The target was a MoaD/ThiS family protein from Thermoprotei, a relative of the small, ubiquitin-like sulfur carriers.

Target sequence: MKVKVVFLHRAADLVPPDKRNVELELPDNATLKDLLNVIKEKVSKRIGEGVLKKRLIFNIVVNGLSVASLDHRLSDGDVVMFMTPEMGG

The site was a largely hydrophobic face of its β-sheet, rich in valine and methionine and bordered by more polar loops. The binder was a 119-residue nanobody, numbered here sequentially rather than by an antibody scheme.

Starting sequence: EVQLLESGGGEVQPGGSLRLSCAASGFSPHVLLDSWYRQAPGKQREWVSHIFRGGGTDYAESVKGRFTISRDNAKNTLYLQMSSLRAEDTAVYYCARFALDDGRLLEVWGQGTLVTVKP

Predicted complex (target, then binder):
């Protein structure tokens, strides 16, 4: 399946401009954790590994809705946005 | 075709208030994220606030407690209520929208509205 990944705000500063909006291929039934492993390998080791190891904290938003768990299951065509938490609530 | 038009900018004294509007015209099929950005003269554009599809909001630290983002879905309009304005808030303010249209991610920007905070 394919998902779109968008990096915004300070998360965008951690990737080259040409990788701030990318489409990635995932196995069927993939989760956010699986996506982060693909990000680690194909986009940014710092971001993928940093989030998996809880050294970087982002607000992760799937299709416009915040998600709290890396076990969140993704669907084909999902848009996953990464942005820094600004203590909004 | 989706277009965003900002309005409500102008001159204001320090401590004053303004409300910015961002009217979306055209079809906006599935809005994921609406945002306000600003760009001061000679500086890079910076994020101010956003509101997610689910209604959650976030703010840059420099505007927390002073600015409030909101959205009126019936009018297809995004707002930024600005209070306790400071000289540092002087900038061109832009709205931006991420939306899905037939599986395509669209990123749309307005033309900007100028806010000037004068002594």
């Amino acid at each position: 399946m394919k998902v779109k990944v968008v990096f915004l705000h300070r998360a965008a500063d951690l990737v080259p401009p040409d990788k701030r909006n990318v489409e990635l291929e995932l196995p069927d039934n993939a989760t956010l954790k699986d996506l982060l492993n693909v990000i680690k390998e194909k986009v940014s080791k710092r971001i993928g590994e940093g989030v998996l190891k809880k050294r970087l904290i982002f607000n992760i938003v799937v299709n416009g809705l915040s998600v709290a768990s890396l076990d969140h299951r993704l669907s084909d065509g999902d848009v996953v946005m990464f942005m820094t938490p600004e203590m909004g609530g | 075709e989706v277009q965003l038009l900002e309005s409500g900018g102008g001159e204001v004294q320090p401590g004053g208030s303004l409300r910015l509007s961002c009217a979306a015209s055209g079809f906006s099929p599935h809005v994921l994220l609406d945002s306000w950005y600003r760009q001061a003269p000679g500086k890079q554009r910076e994020w101010v606030s956003h509101i997610f599809r689910g209604g959650g909001t976030d703010y840059a630290e420099s505007v927390k407690g002073r600015f409030t983002i909101s959205r009126d879905n019936a009018k297809n309009t995004l707002y930024l209520q600005m209070s306790s304005l400071r000289a540092e808030d002087t900038a061109v303010y832009y709205c931006a929208r991420f939306a899905l249209d037939d599986g395509r991610l669209l990123e749309v920007w307005g033309q900007g509205t100028l806010v000037t905070v004068k002594p």

At the start, the binder's CDR1 leucines, L32 and L33, together covered target N63, V79 and M81. In CDR2, H50 hydrogen-bonded to target H9, F52 lay against target V61 and M83, and R53 held the target's N63–L65 loop. Framework W47 met target H9 and E86, while CDR3 laid F98, L100 and L105 across the target's strands. All structures and effects on binding described here came from computation, and none was measured.

The first variant was L105M, at a CDR3 leucine that rested on target K4 and V79. It ranked worse than the starting sequence, which remained the working design. The complex could not be modelled with confidence, so the methionine's contacts were unknown. A more flexible side chain may have fitted this spot less well.

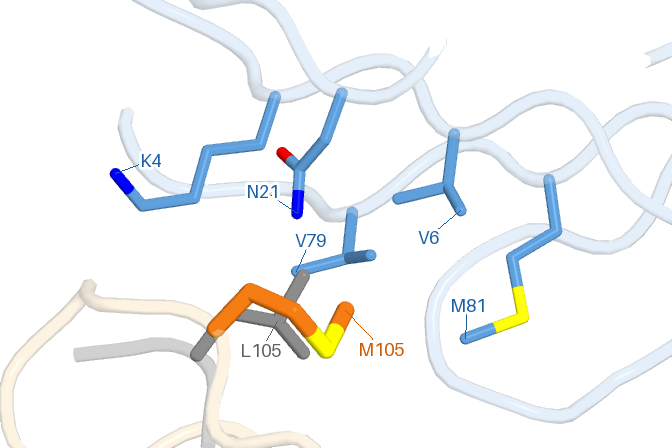
L105M overlaid on the earlier pose near target K4 and V79, with the old side chain gray, the new one orange and target residues blue. Throughout, dashed lines are the polar contacts of just the one model drawn; the text goes by what most predictions agree on, which may be fewer bonds.

F52Y/L105Y put tyrosines in place of the CDR2 phenylalanine over target V61 and M83 and the CDR3 leucine over target K4 and V79. Computed binding stayed about level, and the pair was not kept. Y52 hydrogen-bonded to target N59 and retained M83 but lost V61, while Y105 added target V6 to the leucine's contacts. Binder H50 lost its contact with target M83. The gains and losses may have cancelled.

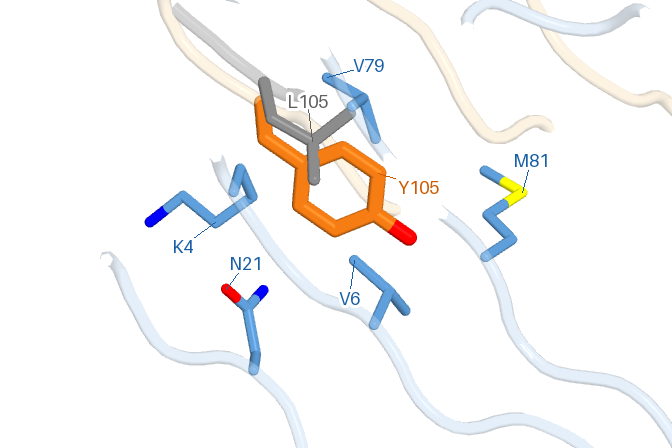
L105Y beside target K4, V6 and V79.

Next came L32F/F98I. In CDR1, L32 had touched target N63, V79 and M81, and in CDR3, F98 had covered target V6, L8 and M81. The variant scored far below the working design and gave no reliable binding geometry. Crowding at 32 or loss of the broad ring at 98 could have been responsible, even though both positions stayed hydrophobic.

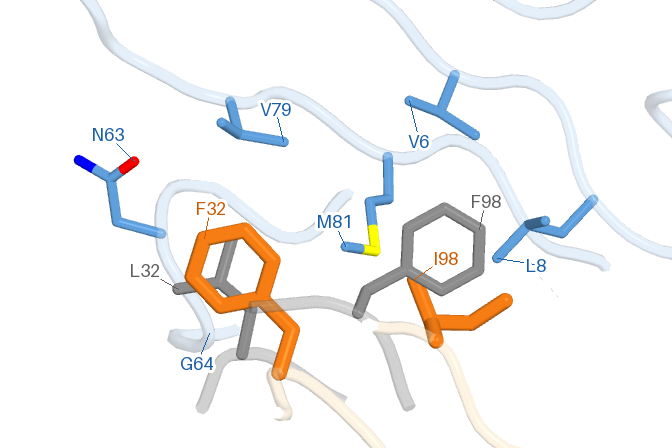
L32F/F98I among target V6, L8, N63, V79 and M81.

Y59R replaced a CDR2 tyrosine that only grazed target E86. The change was predicted to be neutral and was set aside. The arginine found no lasting partner on the target, which suggested that placing a positive charge in the neighbourhood of that glutamate was not enough to form a salt bridge.

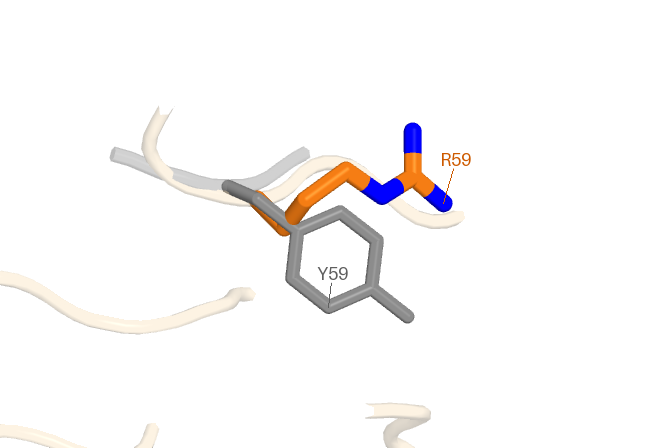
Y59R on the binder, with no target residue near enough to be drawn.

L100G removed the CDR3 side chain that leaned on target V79. Computed binding went down sharply, and the nanobody could no longer be placed with confidence. Glycine offers no side chain to bury against a valine and also loosens the backbone, and either effect could have contributed.

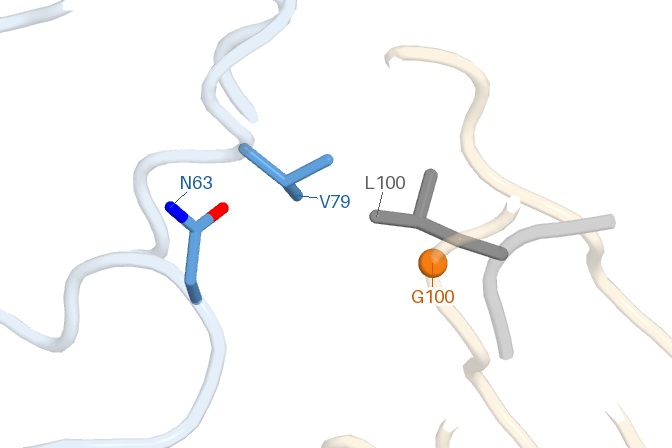
L100G near target N63 and V79.

D58E/L100I lengthened a CDR2 aspartate that brushed target N59 and E86, and exchanged the leucine on target V79 for its isomer. It ranked about the same as the working design, which stayed unchanged. E58 reached a hydrogen bond with target N59, and I100 preserved the contact with target V79. Position 100 seemed to accept another branched hydrophobe, while the new hydrogen bond brought no evident net gain.

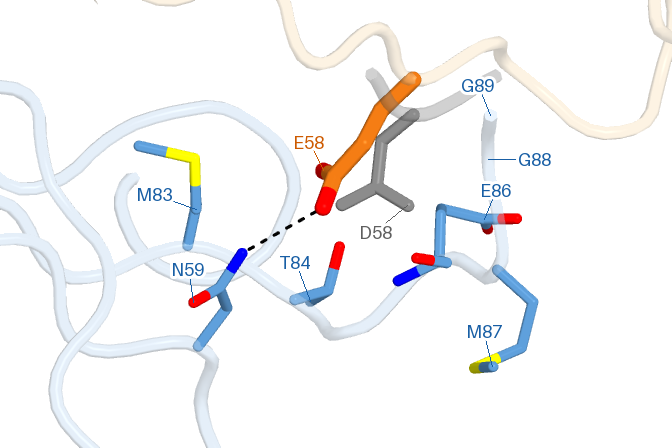
D58E with target N59, M83 and E86.

In G54L, a side chain was added to a CDR2 glycine in light contact with target G64 and L65. This was predicted to weaken binding. No dependable model of the complex emerged, but a leucine might have crowded the target loop or disfavored a backbone shape that glycine adopts easily.

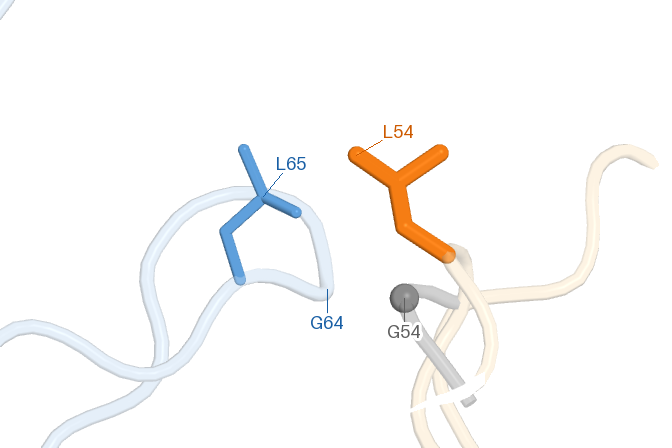
G54L next to target G64 and L65.

T57Q altered a CDR2 threonine that had no consistent contact with the target. The variant scored level with the working design and was not carried forward. The glutamine likewise stayed off the target, probably explaining the indifference, although neighbouring binder D58 now settled against target E86.

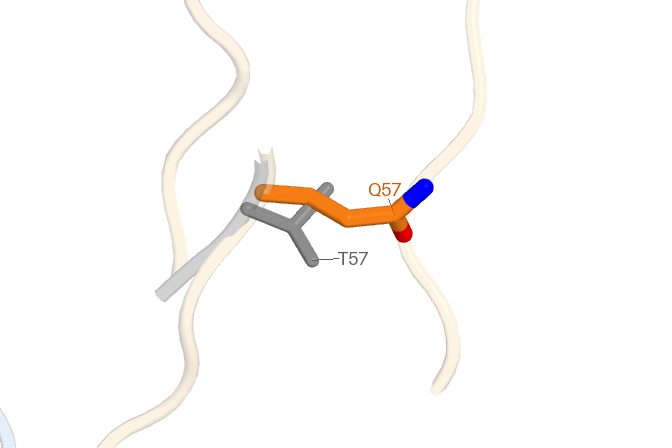
T57Q on the binder, with no target residue within drawing range.

L100E put a carboxylate in place of the leucine on target V79. It ranked far worse, and the binding mode became uncertain. Glutamate is costly to strip of water and a poor partner for valine. Taken with the glycine and isoleucine variants, this pointed to a need for nonpolar bulk at binder position 100.

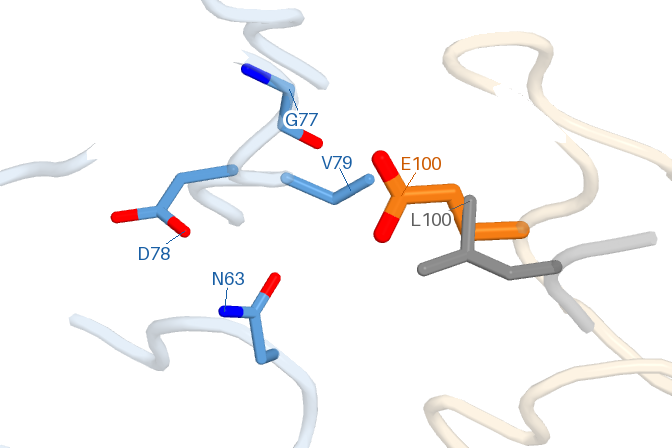
L100E superimposed on the earlier pose, near target N63, D78 and V79.

F52L exchanged the CDR2 ring over target V61 and M83 for a smaller, aliphatic side chain. Computed binding went up, and this variant became the working design. L52 still touched target V61, but in this model neither it nor binder H50 rested on target M83. The contacts alone did not explain the gain; leucine may simply have fitted the space more comfortably.

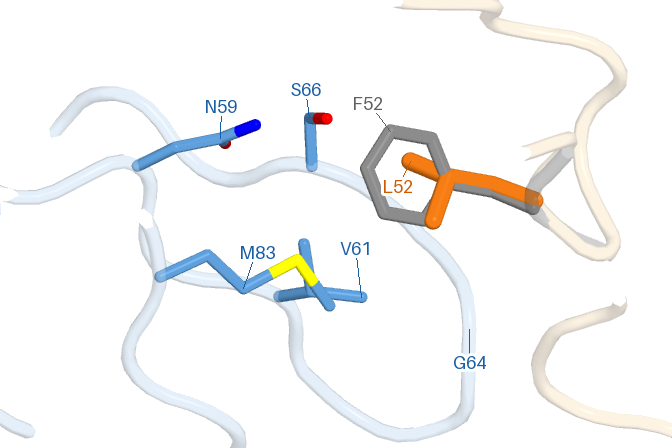
F52L facing target V61, G64 and M83.

On that background, G54S/G103T replaced two glycines. The backbone of G54 in CDR2 had been hydrogen-bonded to that of target G64, and G103 in CDR3 had skimmed target K4. The pair was predicted to be deleterious and was dropped. S54 lay against target L65 without the backbone bond, T103 remained marginal to target K4, and binder H50 gained contact with target H9. Loss of the bond was a plausible cause, in keeping with the result for G54L, though the two changes were not separated.

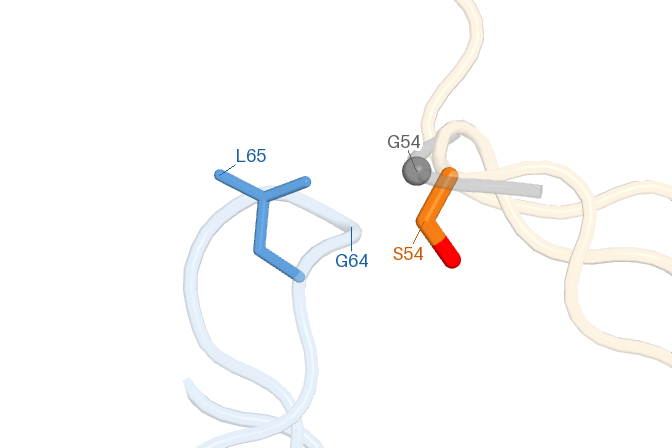
G54S alongside target G64 and L65.

F98T/L105R made two CDR3 positions polar, the phenylalanine on target V6, L8 and M81 and the leucine on target V79. Computed binding fell steeply. There was no trustworthy pose to inspect. The likely cost was the loss of hydrophobic cover over the sheet, perhaps compounded by bringing an arginine near target K4.

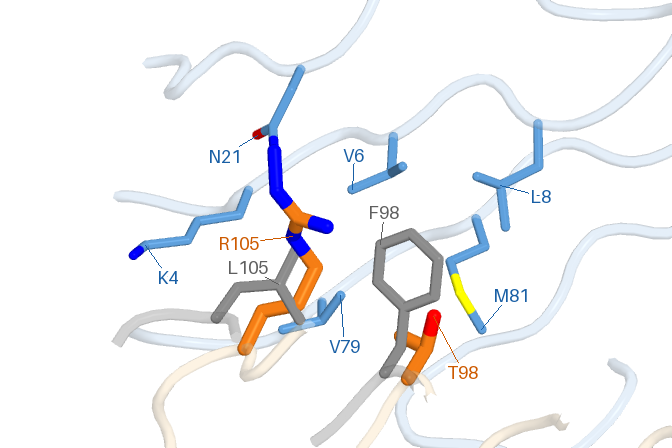
F98T/L105R with target K4, V6, L8, V79 and M81.

R53I replaced a CDR2 arginine that hydrogen-bonded to the backbone of target N63, paired its own backbone with target G64, and lay along G64 and L65. It was predicted to weaken binding greatly. The isoleucine only touched target G64, both hydrogen bonds were gone, and the nanobody shifted. Binder L32 lost target N63 and V79, and binder F98 lost target M81; new contacts from binder Y37 to target H9 and binder L52 to target G64 did not compensate. The arginine appeared to help position the whole interface.

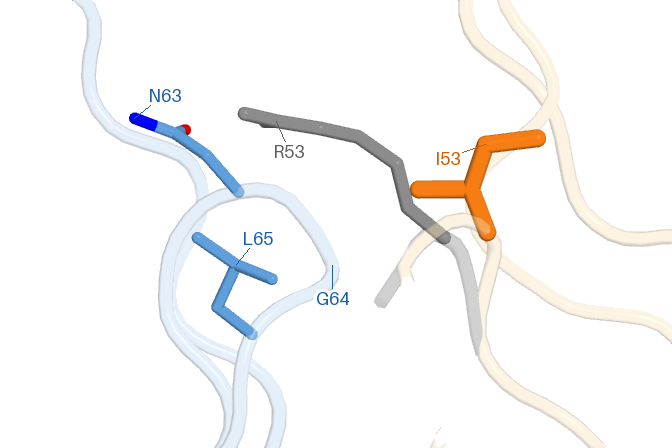
R53I at target N63, G64 and L65.

T57I/E107H changed one residue in CDR2 and one in CDR3, neither in regular contact with the target. The variant scored above the working design and took its place, adding both changes to F52L. I57 just reached target E86, and H107 made no persistent contact. So little changed at the interface that the gain went unexplained, and neither change could be credited alone.

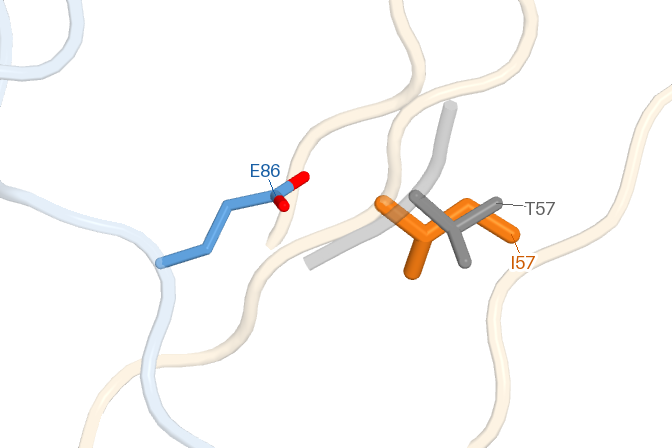
T57I near target E86.

R53W/I57N followed. The arginine had been bonded to the backbone of target N63 and in contact with G64 and L65, while the isoleucine had grazed target E86. This variant ranked worse. W53 made only glancing contact with target G64, and N57 had no stable partner. As with isoleucine at 53, hydrophobic bulk seemed a poor substitute for the arginine's hold on the loop, although the change at 57 may have contributed.

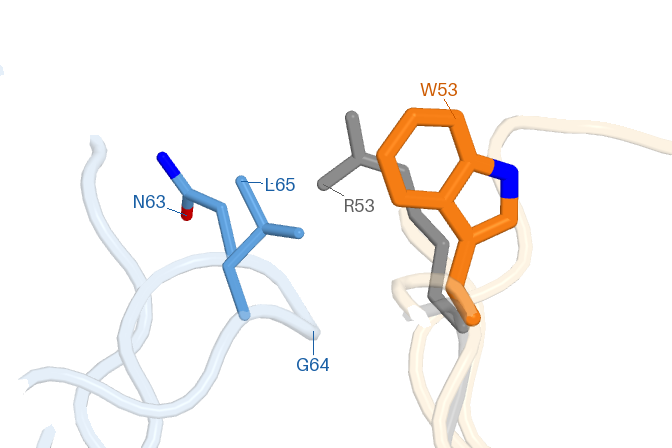
R53W beside target N63, G64 and L65.

D34Q/F98W neutralized a CDR1 aspartate with no sustained target contact and enlarged the CDR3 ring over target V6, L8 and M81. The pair was predicted to strengthen binding, and both changes entered the working design. W98 kept the phenylalanine's partners and extended to target N21, whereas Q34 remained off the target. Fuller coverage of the sheet by the indole was a reasonable explanation, but an indirect benefit from removing the charge at 34 could not be excluded.

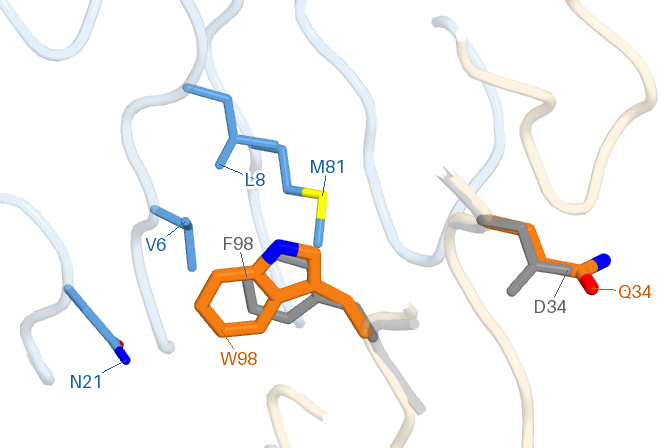
D34Q/F98W with target V6, L8, N21 and M81.

L32T/L52F shortened the CDR1 leucine on target N63 and V79 and restored phenylalanine at 52, where leucine now touched target V61 and M83. It scored far below the working design. T32 merely brushed target G64 and M81, while F52 contacted target V61, G64 and M83. Binder R53 lost target L65, and binder L100 gained target K4. Reversing the earlier favorable change probably accounted for part of the drop, and the small, polar threonine's withdrawal from target V79 may have added to it.

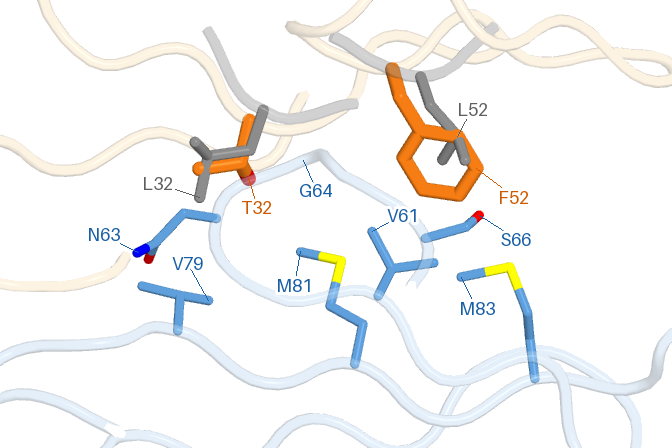
L32T/L52F among target V61, N63, G64, V79, M81 and M83.

W98E/L100I placed a glutamate where tryptophan had spanned target V6, L8, N21 and M81, and an isoleucine where leucine had met target V79. Computed binding went down. E98 retained only target M81, and I100 stayed on target V79. New hydrogen bonds, from binder Y37 to target H9 and from binder H107 to target N21, may have softened the loss. Because L100I had appeared in a neutral variant earlier, removal of the indole was the likelier cause.

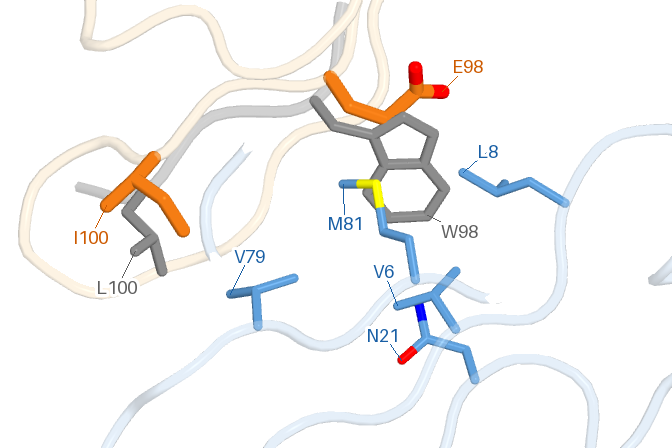
W98E/L100I with target V6, L8, N21, V79 and M81.

The best design overall was D34Q/F52L/T57I/F98W/E107H. It ranked far better than the starting nanobody, and its interface was modelled with confidence.

Final sequence: EVQLLESGGGEVQPGGSLRLSCAASGFSPHVLLQSWYRQAPGKQREWVSHILRGGGIDYAESVKGRFTISRDNAKNTLYLQMSSLRAEDTAVYYCARWALDDGRLLHVWGQGTLVTVKP

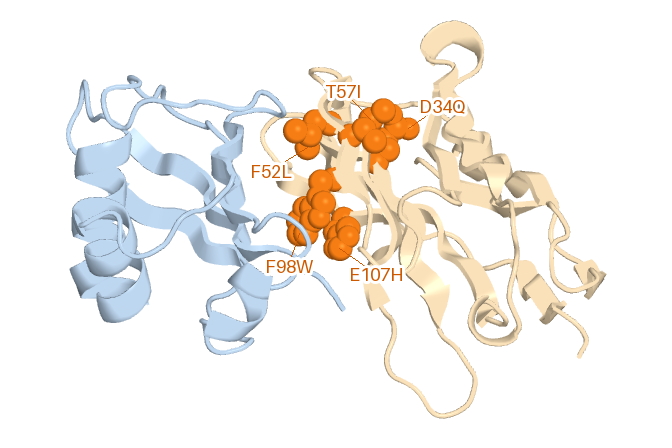
The final complex, with the target pale blue, the binder pale orange and side chains that differ from the start as orange spheres.

The predictions favored a binder that covered the target's sheet with well-fitted hydrophobic side chains and hydrogen-bonded to the loops around it. On the sheet, that meant a large aromatic at binder position 98 over target V6, L8 and M81, with tryptophan also reaching N21. It meant leucine rather than phenylalanine at 52, against target V61 and M83. Around target V79, the favored residues were leucine at 32, leucine or isoleucine at 100, and leucine or possibly tyrosine at 105. At the target's N63–L65 loop, the predictions favored arginine at 53 and glycine at 54, both bonded to the target backbone. Binder L33 on target M81, and binder W47 and H50 on target H9, completed the interface but were never varied.

The predictions argued against glycine or glutamate at 100, methionine at 105, hydrophobic replacements for binder R53, and a side chain at 54. Variants that gave up the ring at 98 or the leucine at 32 also fared poorly, though always alongside a second change. Extra hydrogen bonds to target N59 brought no net predicted benefit, and the separate contributions of binder Q34, I57 and H107 remained unresolved.